Fitting a nanobody to the helical face of a YbjN domain

The binder covered a patch of helices and adjoining loop and strand residues on a YbjN domain-containing protein from Aureispira, where leucines and isoleucines lay among charged side chains. All structures and outcomes here were computed, and none was tested at the bench.

Target sequence: MIIKKISRYFQRIGIDYITDPDRQALSFDVKTPEGEWQCLVLVGNKTKDCTTKMHSGVGLYSTHPMKVPSTLRNQMAIFLMCLNSDRVFGNFELDPDSGDLHFKTYIDFENRSFSEKTVERNLLINISIMEQHLQKITTMINCA

Starting nanobody, numbered sequentially along the chain: EVQLVESGGGLVQAGGSLRLSCVASGIDDDEFFDAWYRQPPGNERDWVATILGTARFAADSVKGRFTVSRDNAKNTLYLQMNSLEPEDTATYYCWDLENDIWGQGTLVTVSS

Predicted complex (target, then binder):
């Protein structure tokens, strides 16, 4: 349901996306003057907590194109925590096992109806914050 | 009230270039989802290009030839069209997603 509304919205604004029906997910490439990366839209929230599930929400994930090497992950995690402390909305995530680095924004539709404007604002914030930090993170990885 | 006015259309020879402008007035917000569409004679409107913040998206048929950009200080959306082909002949419209408003259109004619 929500994924179909998002795909129709993407079609209206001309975002070329790839569907992953197994995960109820959409992905698309983001190109900016600062660089390029992939954004993932995933219905539901990934949770490590076995007692809690979110059913009516959407996660937007901008994925850094380079994995963080294992020798840098502790230092990167501290840096990302500093970045997270500066913002009210959204957060960076680092998978300590794979080195995958994401910036996540989340929309909870449980207490409100679907809104294209809410999706638009979340996309803008998500893309802008990853763009702002993309080159710094890349430089850290390359100099490690 | 937001209004959109396109300009810059005209007659151009194949291989030539044009730059279209769309000026927004009565601004309510930042206009983050701005797009260009075109309507070839006798056909439906087709999406051309979108700008979201600084991210740019373009239809496959115009990739590498058309570039969308925005000047926030002037509240103006641009479409730079290079290497024009007769198939690019259409009325070009700008669209503001937030207000769901279209401009009046500007005609581009590309001759052989």
């Amino acid at each position: 349901m929500i994924i179909k509304k998002i795909s129709r919205y993407f079609q209206r604004i001309g975002i070329d996306y790839i569907t992953d029906p197994d995960r109820q997910a959409l992905s698309f490439d983001v190109k900016t003057p600062e660089g390029e990366w992939q954004c993932l839209v995933l219905v539901g929230n990934k949770t490590k907590d076995c007692t809690t599930k979110m059913h009516s929400g959407v996660g937007l994930y901008s994925t850094h194109p380079m994995k963080v090497p294992s020798t840098l992950r502790n230092q990167m995690a501290i840096f990302l925590m500093c970045l997270n402390s500066d913002r009210v909305f959204g957060n960076f995530e680092l998978d300590p096992d794979s080195g995958d680095l994401h910036f996540k924004t989340y929309i909870d539709f449980e207490n409100r109806s679907f809104s294209e404007k809410t999706v638009e604002r979340n996309l803008l914030i998500n893309i802008s914050i990853m763009e702002q930090h993309l080159q710094k993170i890349t430089t850290m990885i390359n100099c490690a | 009230e937001v209004q959109l006015v396109e300009s810059g259309g005209g007659l151009v020879q194949a291989g030539g270039s044009l730059r279209l402008s769309c000026v927004a007035s009565g601004i309510d917000d930042d206009e983050f989802f701005d797009a260009w569409y075109r309507q070839p004679p006798g056909n439906e409107r087709d999406w051309v290009a979108t700008i979201l913040g600084t991210a740019r998206f373009a239809a496959d048929s115009v990739k590498g030839r058309f570039t969308v950009s925005r000047d926030n200080a002037k509240n103006t959306l641009y479409l730079q069209m290079n290497s024009l082909e007769p198939e690019d002949t259409a009325t070009y419209y700008c669209w503001d997603l937030e207000n769901d408003i279209w401009g009046q259109g500007t005609l581009v004619t590309v001759s052989s």

Each candidate was compared with its parent, the best design up to that point.

The first candidate was F32R+G53F+W95Y. In the binder, F32 of CDR1 rested on the target's L124, G53 of CDR2 grazed it, and W95 of CDR3 lay against target R12 and I13. The set was predicted to diminish binding. No reliable pose emerged, but placing a charge beside a leucine may have been costly.

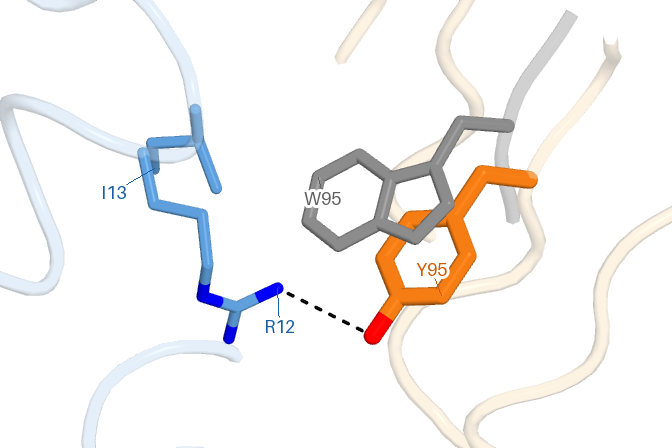
W95Y near target R12 and I13, with the old side chain gray, the new one orange and target residues blue. These views use one predicted model apiece and draw its polar contacts as dashes; a bond that most other predictions lack is treated as absent in the text.

T50V+L97F altered a CDR2 threonine that hydrogen-bonded to the backbone of target I13 and a CDR3 leucine that touched target Y9 and I13. This candidate was less likely to bind, by the model. Its placement was uncertain, though valine lacks the hydroxyl for such a bond.

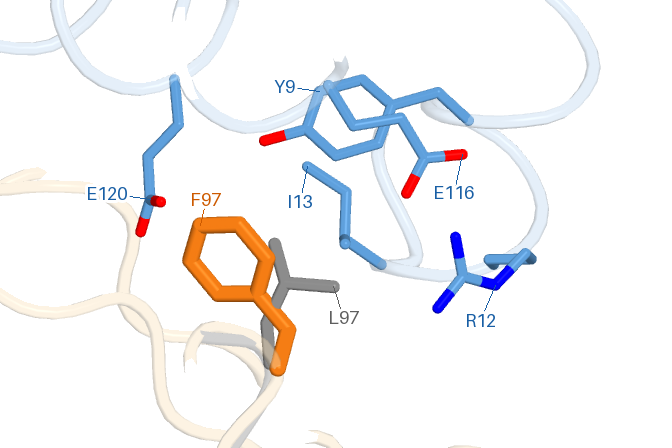
L97F overlaid on the parent's pose, near target Y9, I13 and E120.

In F33Y+L52A, the CDR1 phenylalanine had contacted target I13 and E120, and the CDR2 leucine had covered target L123, L124 and I127. The pair was predicted to be deleterious, and gave no dependable structure. Alanine plausibly left that hydrophobic surface underfilled.

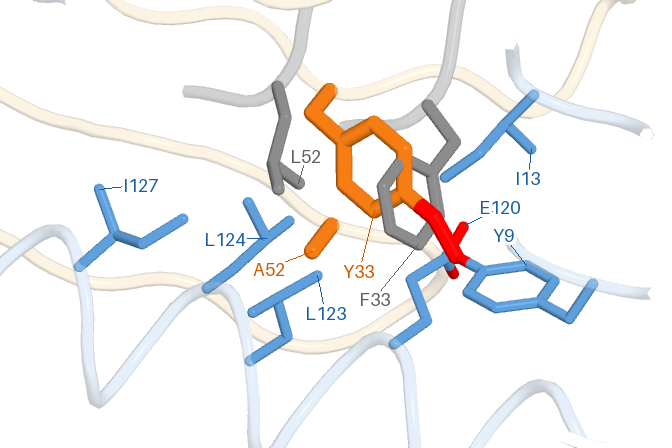
F33Y+L52A near target I13, E120, L123, L124 and I127.

F33I+E98Y replaced the same phenylalanine along with a CDR3 glutamate that sat near the target's E120. These edits were predicted to boost binding, and the candidate became the parent. Binder I33 kept both contacts and added a backbone hydrogen bond to E120, while Y98 lay against target K117 and hydrogen-bonded to it. Binder K63 also no longer neighbored target K31. Relief of like-charge repulsion probably helped, although neither edit was tested alone.

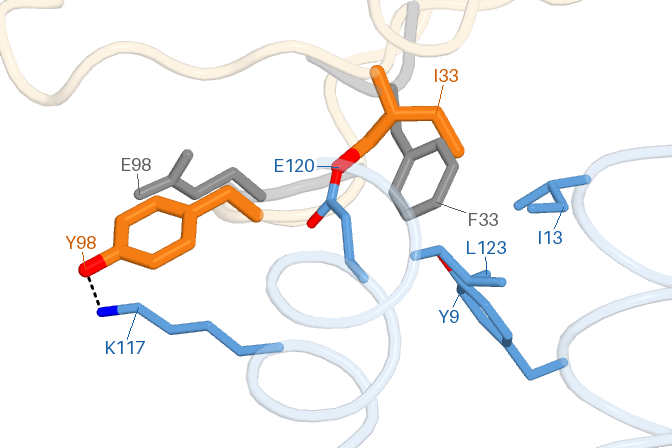
F33I+E98Y near target I13, K117 and E120.

Next came T54S+F57L+L97S. In CDR2, T54 hydrogen-bonded to target E131 and F57 leaned on target I15, while L97 touched target Y9. The model made this candidate far less likely to bind. Without a trustworthy pose, the contacts offered no explanation.

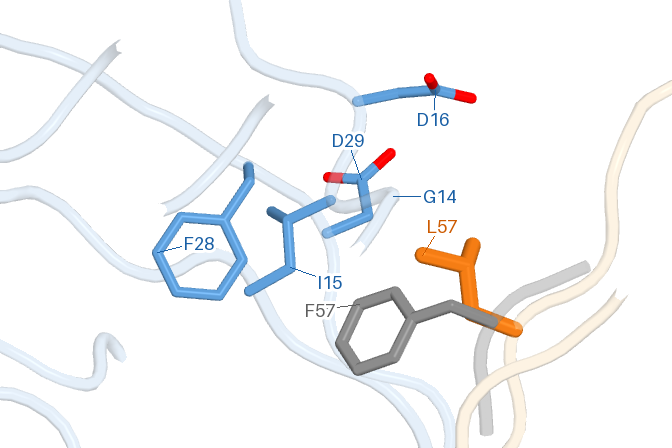
F57L overlaid on the parent's pose, near target I15 and F28.

A55T+L97T+Y98R changed the binder residues resting on target I127, Y9 and K117, respectively. It was predicted to diminish binding sharply. The complex was unresolved, but an arginine facing K117 could have introduced repulsion.

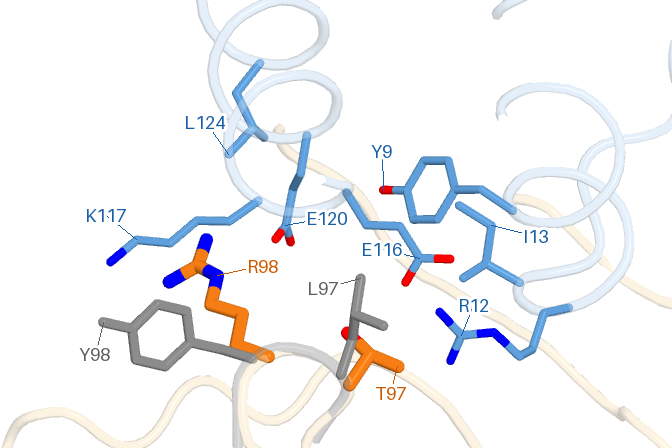
Y98R+L97T overlaid on the parent's pose, near target Y9, K117 and E120.

L52W+F57V+Y98D touched the binder's contacts with the target's L123, L124 and I127 cluster, with I15 and with K117. The combination was predicted to be strongly deleterious. No firm pose was found; tryptophan may have crowded the cluster, and aspartate returned an acid to the vicinity of target E120.

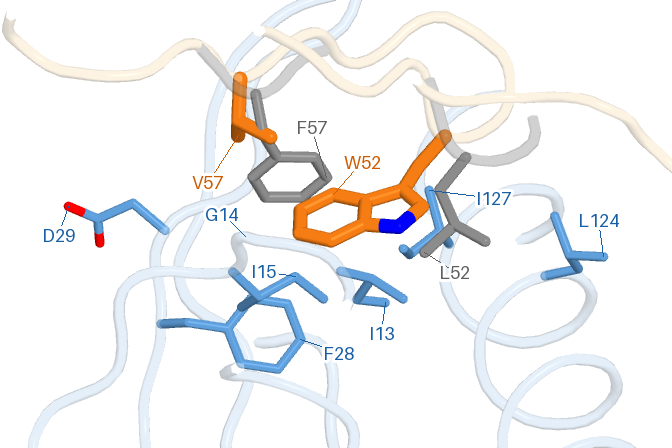
L52W+F57V overlaid on the parent's pose, near target I15, F28, L124 and I127.

I33T+T50Y+T54A replaced the isoleucine against target I13 and E120 and the threonines bonded to the I13 backbone and E131. Binding was much less likely, by the model, and the geometry stayed unsettled. Alanine could not supply a side-chain hydrogen bond, and tyrosine was perhaps too long to stand in for threonine.

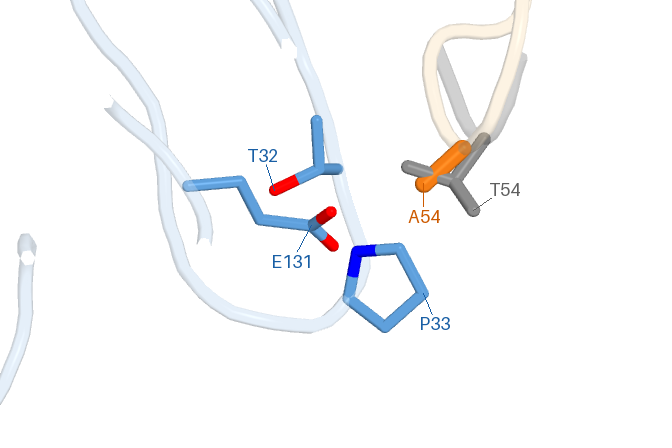
T54A near target T32, P33 and E131.

In F32M+R56D+F57N, the phenylalanines had lain on target L124 and I15, and R56 of CDR2 had paired backbone to backbone with target K31. A large loss of binding was predicted, with no credible pose. A polar asparagine was probably a poor partner for I15.

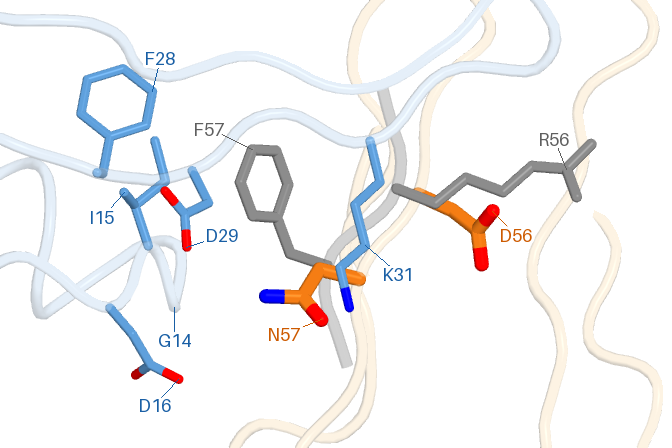
F57N+R56D overlaid on the parent's pose, near target I15, D29 and K31.

F57N+L97F combined two earlier edits, at the binder's contacts with target I15 and Y9. It was predicted to be highly deleterious. Again the binder could not be placed, and the cost could not be divided between the edits.

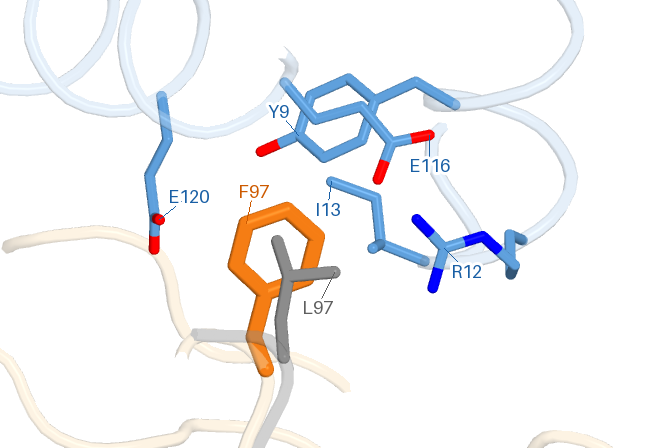
L97F overlaid on the parent's pose, near target Y9, R12 and I13.

G53L+T54S+L97S changed the glycine that skimmed target L124, the threonine bonded to E131 and the leucine on Y9. This candidate was more likely to bind, by the model, and took over as parent. Binder L53 settled onto target L124 and S128, S54 kept the E131 bond, and S97 only brushed I13; the backbone bond from binder I33 to E120 disappeared. Both serines had appeared in an unfavorable set with F57L, which suggested that the new leucine's packing mattered, though retaining F57 was another difference.

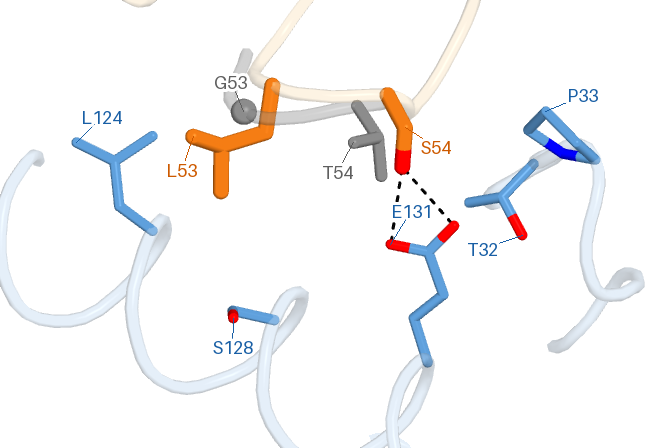
T54S+G53L near target L124, S128 and E131.

I33W+A55N enlarged two binder residues, one fitted against target I13, E120 and L124, the other loosely touching V30, K31, T32 and I127. It was predicted to diminish binding greatly. No convincing pose resulted, but tryptophan, like tyrosine before it, may have been too bulky at position 33.

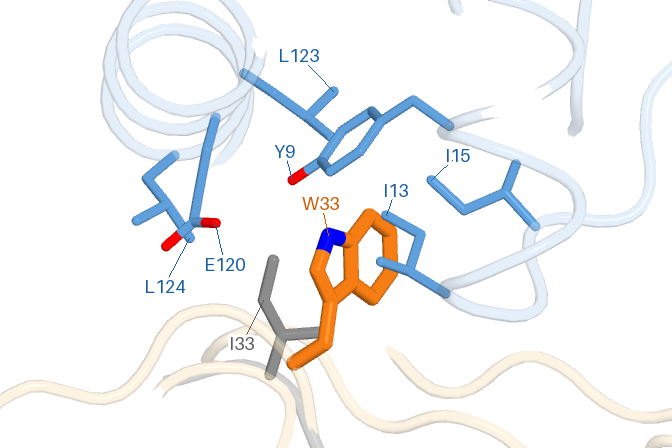
I33W overlaid on the parent's pose, near target I13, E120 and L124.

R56K+F57L+A58V edited three consecutive CDR2 residues, which bonded to the backbone of target K31, covered I15 and F28, and lightly touched D16. The candidate was far less likely to bind, by the model. Its position was undefined, leaving the cause unclear.

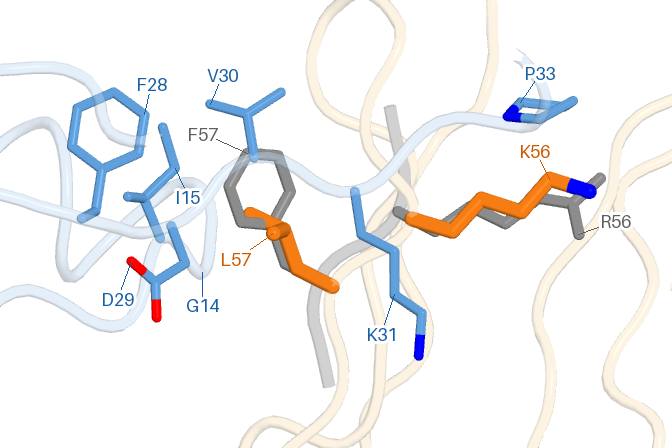
F57L+R56K overlaid on the parent's pose, near target I15, F28 and K31.

L52I+S54L+W95M altered the leucine on the target's hydrophobic cluster, the serine bonded to E131 and the tryptophan on R12 and I13. It was predicted to be severely deleterious. With no secure pose, the loss of a hydroxyl and a broad ring was only a possible reason.

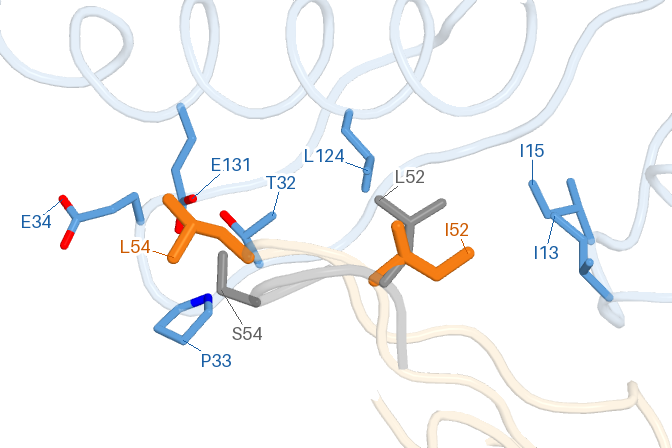
L52I+S54L overlaid on the parent's pose, near target I15, L124 and E131.

F32V+D34L+F57L replaced the phenylalanine on target L124, a CDR1 aspartate with no lasting target contact, and the phenylalanine on I15 and F28. It was predicted to boost binding greatly, and was kept. Binder V32 scarcely reached L124, L34 made no consistent contact, and L57 held only I15. Nearby, binder L52 exchanged target L123 and L124 for I15, L53 gained I127, Y98 gained E120, and R56 lost its bond to K31. Smaller side chains may have let the loops reseat, or L34 may have acted within the nanobody. F57L had twice belonged to unfavorable sets, so its effect seemed to depend on its company.

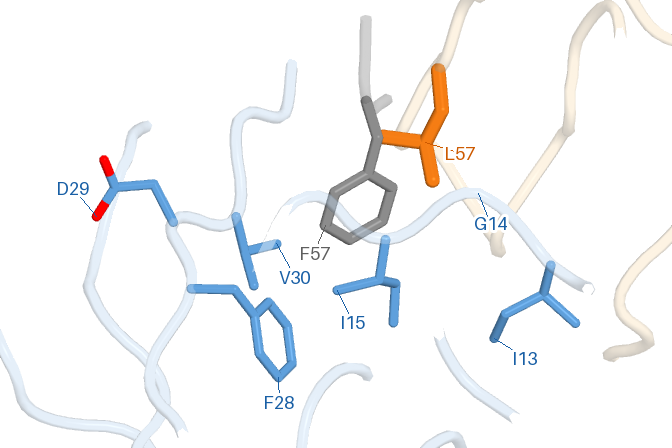
F57L near target I13, I15 and F28.

That candidate was the best overall, with a confidently modelled interface and a far better predicted chance of binding than the start. It carried F32V+F33I+D34L+G53L+T54S+F57L+L97S+E98Y.

Final sequence: EVQLVESGGGLVQAGGSLRLSCVASGIDDDEVILAWYRQPPGNERDWVATILLSARLAADSVKGRFTVSRDNAKNTLYLQMNSLEPEDTATYYCWDSYNDIWGQGTLVTVSS

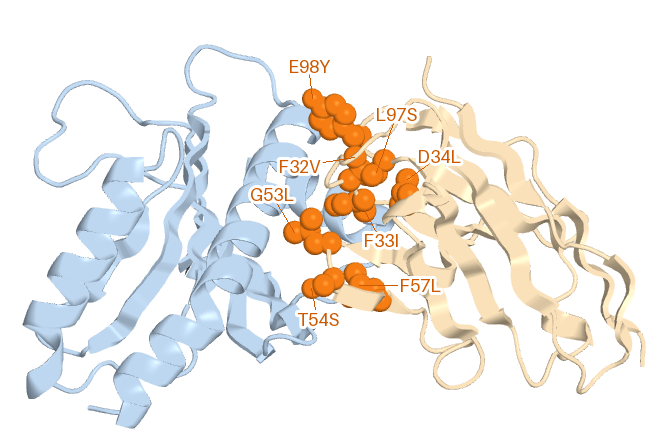
The final complex, with the target pale blue, the binder pale orange and side chains that differ from the start as orange spheres.

The predictions favored medium-sized aliphatic side chains over the target's hydrophobic patch: binder I33 on I13 and L124, L52 on I15 and I127, L53 on L124, I127 and S128, and L57 on I15. Around target R12, I13 and G14, they favored keeping W95 and framework W47 for packing, with framework Y37 and T50 bonding to the backbone. At the charged rim, small hydroxyl residues suited the glutamates, with binder S54 bonded to E131 and S97 to E120 in the final model, while the uncharged ring of Y98 lay on K117 and E120.

The predictions argued against a charge at binder position 98, new aromatic bulk at 33, 50, 52, 53 or 97, a polar residue at 57, loss of the hydroxyl at 54, and replacement of L52 or W95. Because edits always came in groups, these preferences remained inferences about combinations.